How can a nanobody grip a surface where small nonpolar side chains and exposed rings lie among charges of both signs? This site on a bacterial antibiotic biosynthesis monooxygenase, formed mostly by helices and loops, poses that problem. All structures and binding changes here are computed, not measured.

Target: MFVRIYWGKTYPGSWDAIERSYRGLMAIEAPGLLGRLVTRDTNDPENLFTITFWADRQSVDDWEASRAYAETFAAALKPFIVGAQSVSLCEVKLADMAGLVRVAQARAGERPD

Starting nanobody: EVQLVESGGGLVQPGGSLRLSCAASGYTSNILTMGWYRQAPGKGREFVAAIFSWGETVYADSVKGRFTISRDNSKNTVYLQMNSLRAEDTAVYYCAAVRYYDDSDHYWGQGTQVTVSS

Structure prediction before any mutation:
């Protein structure tokens, strides 16, 4: 399992716009994609992290090379990023996700169809 | 390269209105967004509003319900209608364009001053 961590420095005032742009994209599926988080640093609200979970490395590489990625998720952030940004692709070496799975299952029962 | 020219800034009383215009020229193919950012004295540049190539509009929370962005597709021109202006809206307003498949993050205009004062 792999975790892709994107960090970007955002313009002040952009968070409502970022959430609106991403809300329509959160349902987009990609082969091997297991989940998405869009997060804001509690210590510096101009730090945005998007975190994606992937079954294998090949799925990440295929997604990043796709025109669909370039025209959807990459495009959704570009207006709001000052310029500083980075990507880390991490292999999961150790995991304990039992609590996260319980919370996610409870929230899935609350989502509308 | 994309060139952007803003116009429509000025002095206005609190509660008043202004309409900003931004005309894009040069290499305007593959524009993803055009939008407005502003910078008050002594502060960093902040996001105000943008319009995507597919027509979706997005706004900073501080301007929702007061400002409206629109676009004339035939002229590569965007507008910012600013209503119910407040002293806090005083800034230099910059037009920006973002293109698909471009190394530059933003192409910037030179800015137009908006001053809200009694």
């Amino acid at each position: 399992m792999f975790v892709r961590i994107y960090w970007g420095k955002t313009y002040p005032g952009s968070w409502d716009a970022i959430e609106r742009s991403y809300r329509g994209l959160m349902a987009i599926e990609a082969p091997g994609l297991l989940g998405r988080l869009v997060t804001r640093d509690t210590n510096d609200p101009e730090n945005l992290f998007t975190i994606t979970f992937w079954a294998d490395r090949q799925s990440v590489d295929d997604w990043e090379a796709s025109r669909a990625y370039a025209e959807t998720f990459a495009a959704a952030l570009k207006p709001f990023i000052v310029g500083a940004q980075s990507v880390s692709l991490c292999e999961v070496k150790l995991a304990d996700m039992a609590g996260l799975v319980r919370v996610a299952q409870a929230r899935a029962g609350e989502r509308p169809d | 390269e994309v060139q952007l020219v803003e116009s429509g800034g000025g002095l206005v009383q609190p509660g008043g209105s202004l309409r900003l215009s931004c005309a894009a020229s040069g290499y305007t193919s593959n524009i993803l967004t055009m939008g407005w950012y502003r910078q008050a004295p002594g502060k960093g540049r902040e996001f105000v509003a943008a319009i995507f190539s597919w027509g979706e509009t997005v706004y900073a929370d501080s301007v929702k319900g007061r400002f409206t962005i629109s676009r004339d597709n035939s002229k590569n021109t965007v507008y910012l209608q600013m209503n119910s202006l407040r002293a806090e809206d005083t800034a230099v307003y910059y037009c920006a364009a973002v293109r698909y498949y471009d190394d530059s993050d933003h192409y910037w205009g030179q800015g137009t001053q908006v001053t809200v004062s009694s």

Numbering runs sequentially along each chain, without an antibody scheme. Every round swaps binder residues in the reference, the best design so far.

What does H106→M do in CDR3?

Prediction: It is expected to reduce affinity. Histidine packs against target Y11 and P79 and hydrogen-bonds to the P79 backbone. Methionine touches target K78 and P79, but loses Y11 and cannot donate that bond. Binder F47 also loses its backbone bond to target P12.

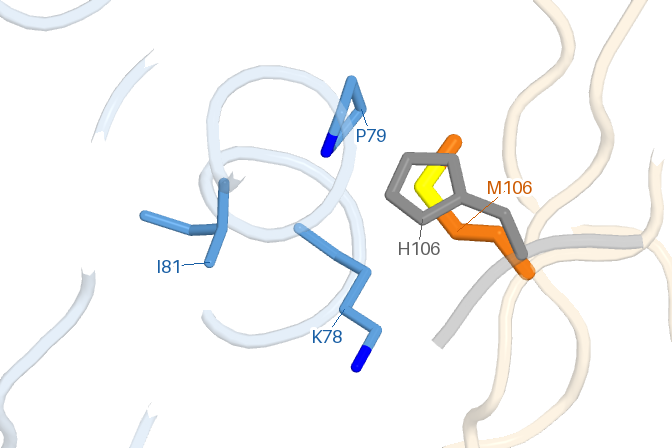
H106→M near target K78, P79 and I81, with the old binder overlaid on the new pose (old side chain gray, new orange, target blue). In every panel, a dashed line is a polar contact in that particular model; the text goes by what most predictions agree on, which may be fewer bonds.

How does Y59→I in CDR2 fare alongside H106→F?

Prediction: The pair comes out far behind, with no reliable pose. Y59 only grazes target D16 and A17 in the reference. Phenylalanine keeps a ring at 106 without histidine's hydrogen-bond donor, a plausible cause, though either swap could matter.

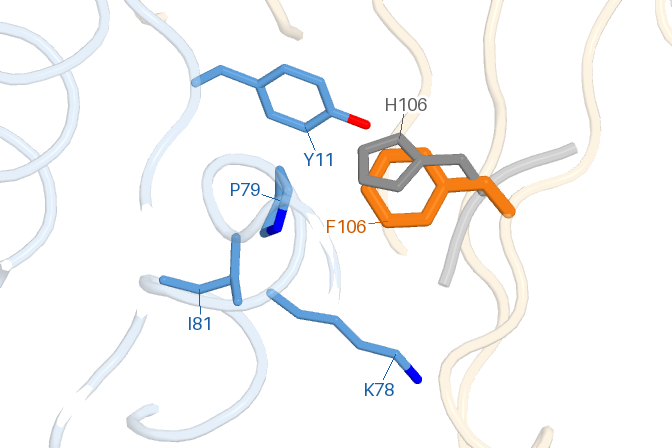
H106→F near target Y11, K78, P79 and I81.

What about V98→Q in CDR3?

Prediction: Affinity is expected to fall. Valine rests against target K78, whose hydrocarbon stem may suit a compact nonpolar neighbor better than a polar amide. The model cannot place this variant confidently, so that is conjecture.

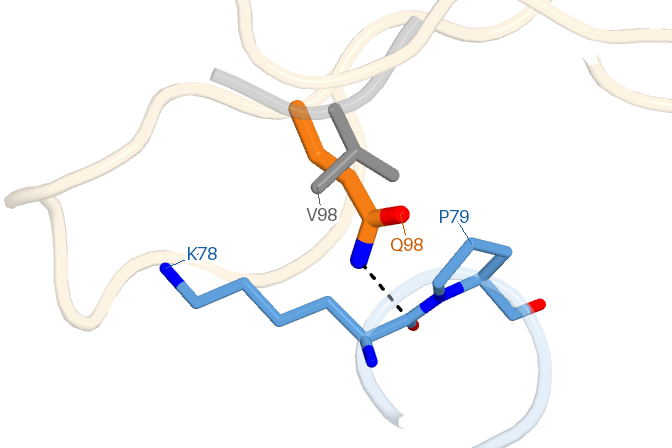
V98→Q near target K78 and P79.

What happens with Y101→R?

Prediction: It comes out behind. Tyrosine packs against target A70, whereas arginine forms a salt bridge with target E71 but approaches the positive R67. Repulsion and lost packing probably outweigh the bridge.

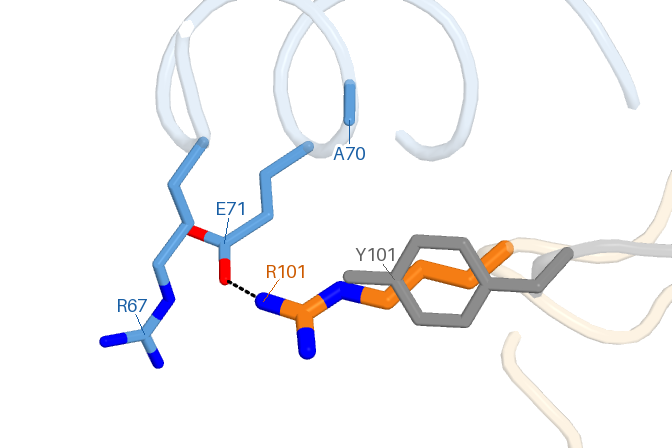
Y101→R near target R67, A70 and E71.

How do V58→P and Y100→F do together?

Prediction: They come out about level, and neither is kept. Proline retains valine's contacts with target A17 and F80 but loses R20, which also loses its bonds to binder E56 and T57. Phenylalanine keeps target E71 and adds A75, so gains and losses may cancel.

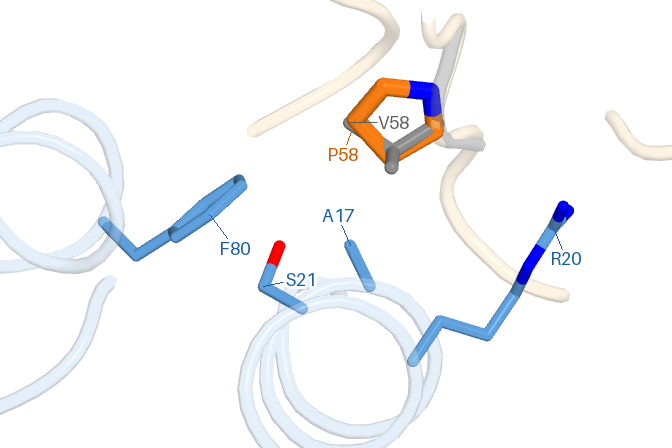
V58→P near target A17, R20, S21 and F80.

And H106→V?

Prediction: Expected affinity drops sharply, and no dependable pose emerges. Valine is shorter than histidine and has no side-chain donor, so it probably cannot both cover target Y11 and bond to the P79 backbone.

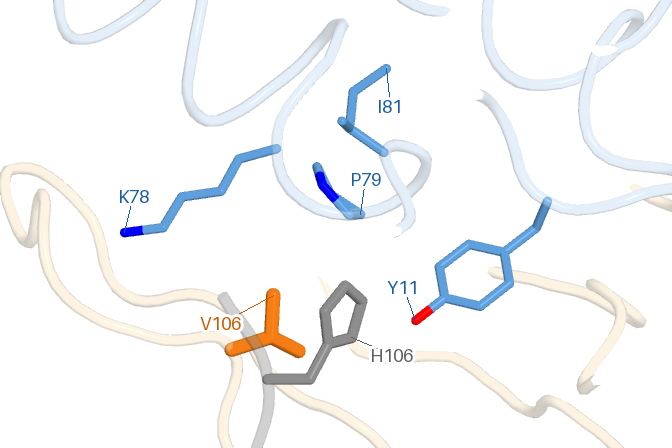
H106→V near target Y11, K78, P79 and I81.

What follows from D102→W with H106→R?

Prediction: This design falls far behind, without a trustworthy pose. D102 bonds to target K78 through its backbone, and bulky tryptophan could disturb that loop. Arginine can donate hydrogen bonds, but with a different reach and shape from histidine. Their effects cannot be separated.

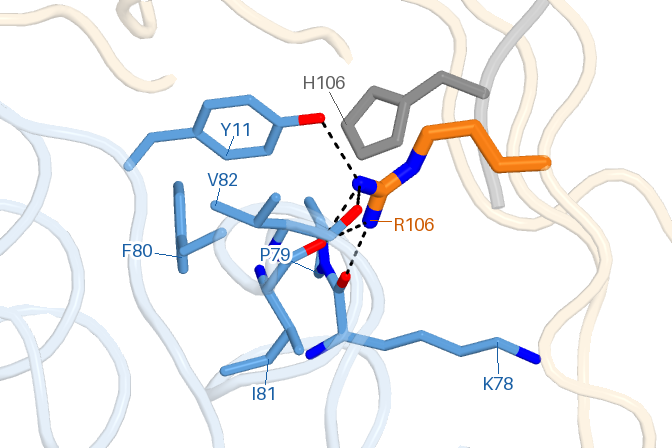
H106→R near target Y11, K78, P79, F80, I81 and V82.

Where do V98→P and D102→N lead?

Prediction: They are expected to reduce affinity greatly, and the pose is unresolved. Both original residues meet target K78. Proline constrains the backbone and asparagine removes a negative charge near that lysine, so either might unsettle CDR3.

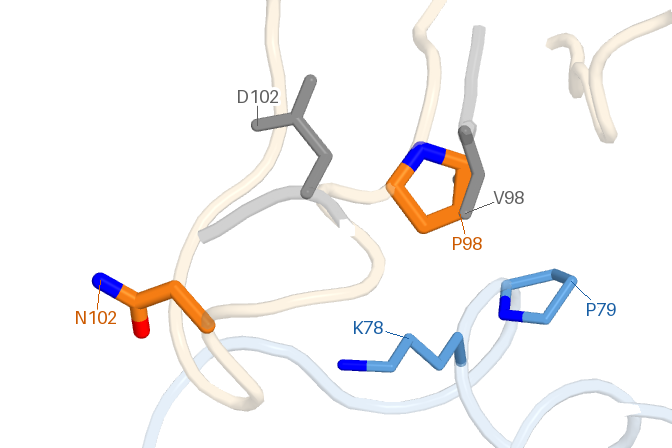
V98→P and D102→N near target K78 and P79.

What of D102→E with H106→Y?

Prediction: The pair comes out far behind, again with an uncertain pose. Glutamate preserves the charge beside target K78, while tyrosine puts its donor farther out than histidine does. The other losses at 106 make tyrosine the likelier, though unproven, cause.

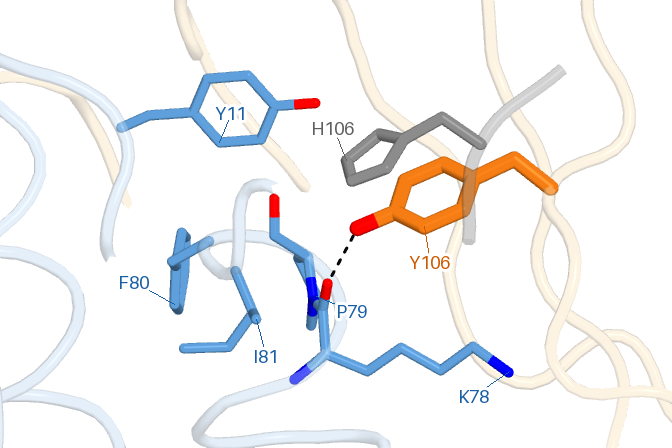
H106→Y near target Y11, K78, P79, F80 and I81.

What does E56→L do in CDR2?

Prediction: It is expected to enhance affinity and becomes the reference. Glutamate's salt bridge with target R20 gives way to leucine packing against R20 and S21, and binder K64 now touches target D16. An exposed salt bridge competes with water, so covering arginine's hydrocarbon stem may be worth more.

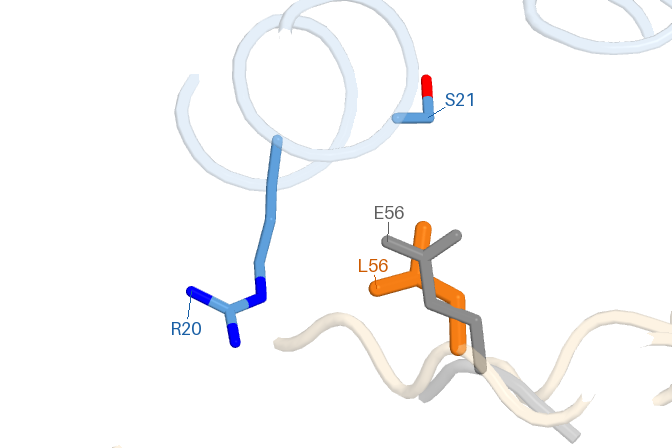
E56→L near target R20 and S21.

How does T33→L in CDR1 combine with V98→L?

Prediction: The combination comes out behind. Both leucines keep their predecessors' target partners, P79 for position 33, and K78 and P79 for 98. However, binder F47 loses its backbone bond to target P12 and its packing against G13 and S14. Added bulk may shift the nanobody.

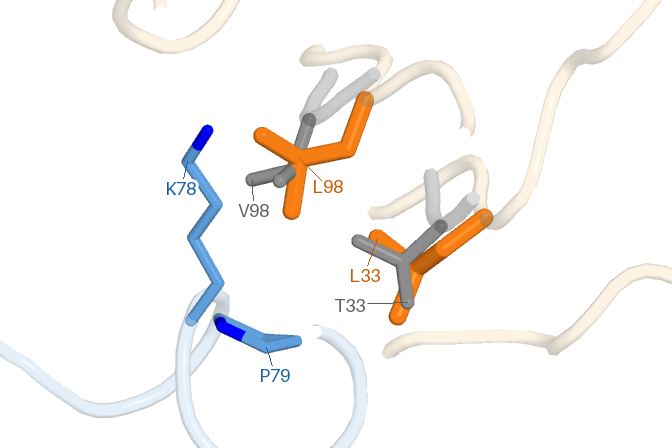
V98→L and T33→L near target K78 and P79.

What comes of L56→Y with V98→N?

Prediction: A large loss of affinity is expected. Tyrosine packs against target R20 and bonds to its backbone, but gives up S21. Asparagine keeps target K78 and loses P79, while binder F52 leaves target F80. Lost packing seems to outweigh the new bond, with neither swap isolated.

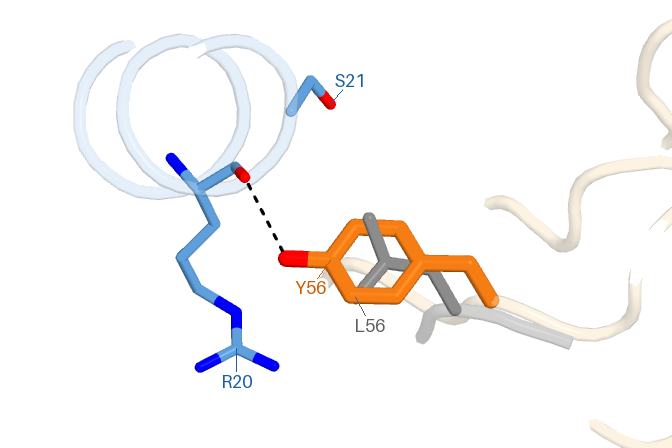
L56→Y near target R20 and S21.

How about F52→L and L56→F, both in CDR2?

Prediction: They finish far behind, and the model settles on no clear pose. The swaps remove the ring lying against target S21, P79 and F80 and add one beside R20 and S21. Either change of shape could spoil the fit.

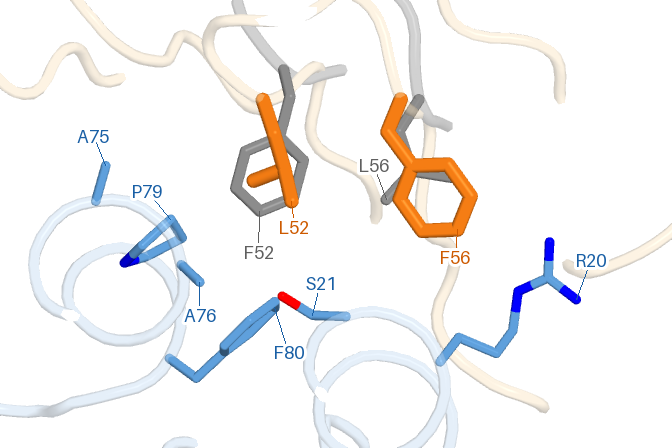
F52→L and L56→F near target R20, S21, A75, A76, P79 and F80.

What happens when L56→M accompanies Y100→W?

Prediction: The pair comes out ahead, and both enter the reference. Methionine keeps leucine's target partners, R20 and S21, and tryptophan keeps tyrosine's, E71 and A75. A flexible chain or broader ring may fit more snugly, but the unchanged partners neither explain the gain nor assign credit.

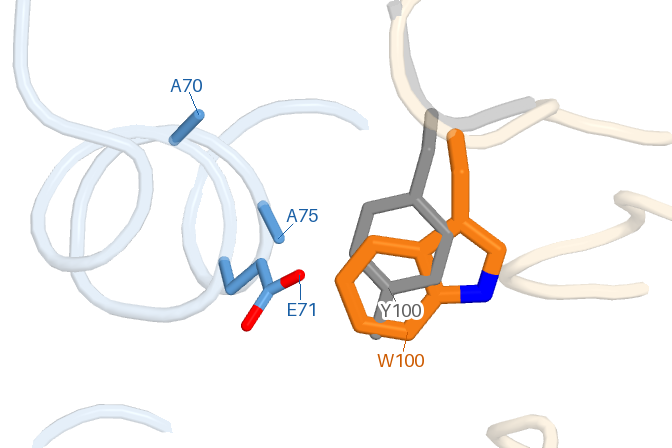
Y100→W near target A70, E71 and A75.

What does F52→I do alone?

Prediction: It is expected to reduce affinity sharply. Isoleucine touches target A75 instead of P79 and F80, and binder M56 loses target S21. A branched side chain apparently cannot replace phenylalanine's flat face against those two rings.

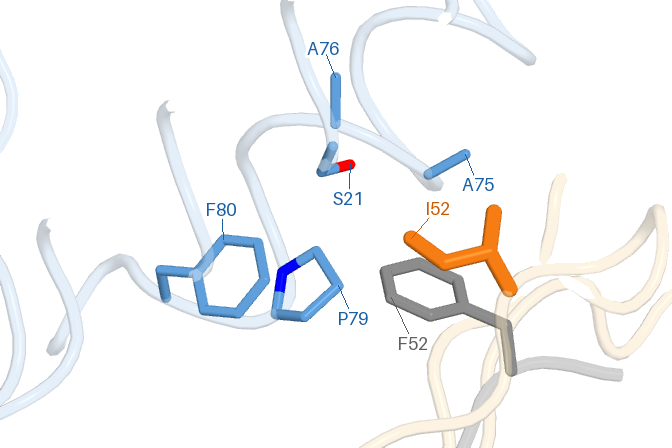
F52→I near target S21, A75, A76, P79 and F80.

And F52→M?

Prediction: It too comes out far behind. Methionine keeps target F80 but loses P79, as does binder V98. With the isoleucine result, this suggests that position 52 needs the ring's shape as well as its hydrophobicity.

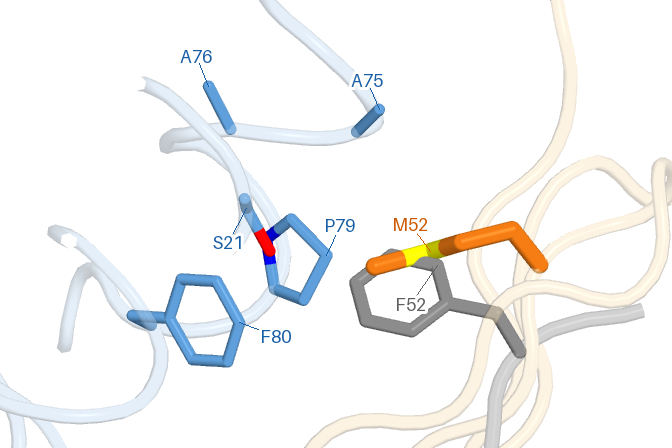
F52→M near target S21, A75, A76, P79 and F80.

How do T33→A and S104→D fare?

Prediction: They are expected to enhance affinity, and both are kept. Alanine eases away from target P79, which threonine packs against. Serine only brushes target K78, whereas aspartate hydrogen-bonds to target Q85. The backbones of binder Y101 and D103 now bond to K78 in place of D102. CDR3 may be better seated, though either swap could be responsible.

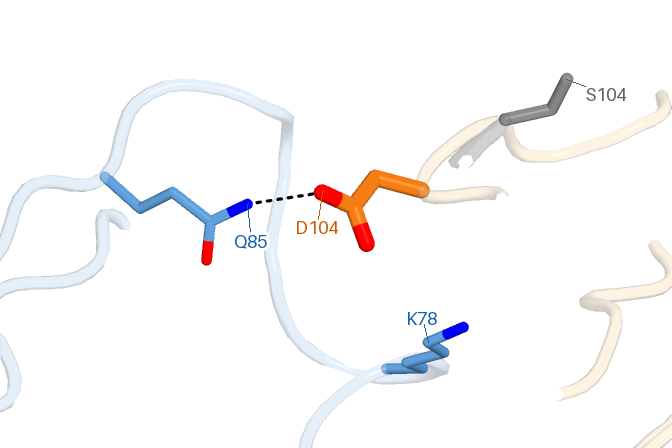
S104→D near target K78 and Q85.

The best design overall carries T33→A, E56→M (by way of leucine), Y100→W and S104→D. It comes out far ahead of the start in the prediction, with a confidently modelled interface.

Final nanobody: EVQLVESGGGLVQPGGSLRLSCAASGYTSNILAMGWYRQAPGKGREFVAAIFSWGMTVYADSVKGRFTISRDNSKNTVYLQMNSLRAEDTAVYYCAAVRWYDDDDHYWGQGTQVTVSS

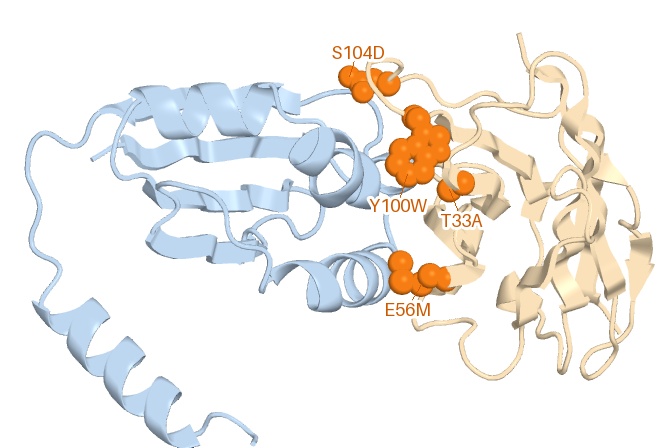
The final complex, with the target pale blue, the binder pale orange and side chains differing from the start as orange spheres.

What does this target want from a binder? The predictions favor close packing around target K78, P79 and F80, supported by hydrogen bonds. They favor phenylalanine at binder 52, compact valine at 98, and histidine at 106 to meet target Y11 and the P79 backbone. Framework Y37 and F47, left untested, add bonds to the backbones of target P79 and P12.

Farther out, the predictions favor a nonpolar, nonaromatic chain at 56 against target R20 and S21, and tyrosine over arginine at 101. Alanine at 33, tryptophan at 100 and aspartate at 104 are supported only as members of pairs. The changes to avoid are replacing F52 or H106, putting a polar group at 98, bringing positive charge near target R67, and, less certainly, adding bulk around target P79.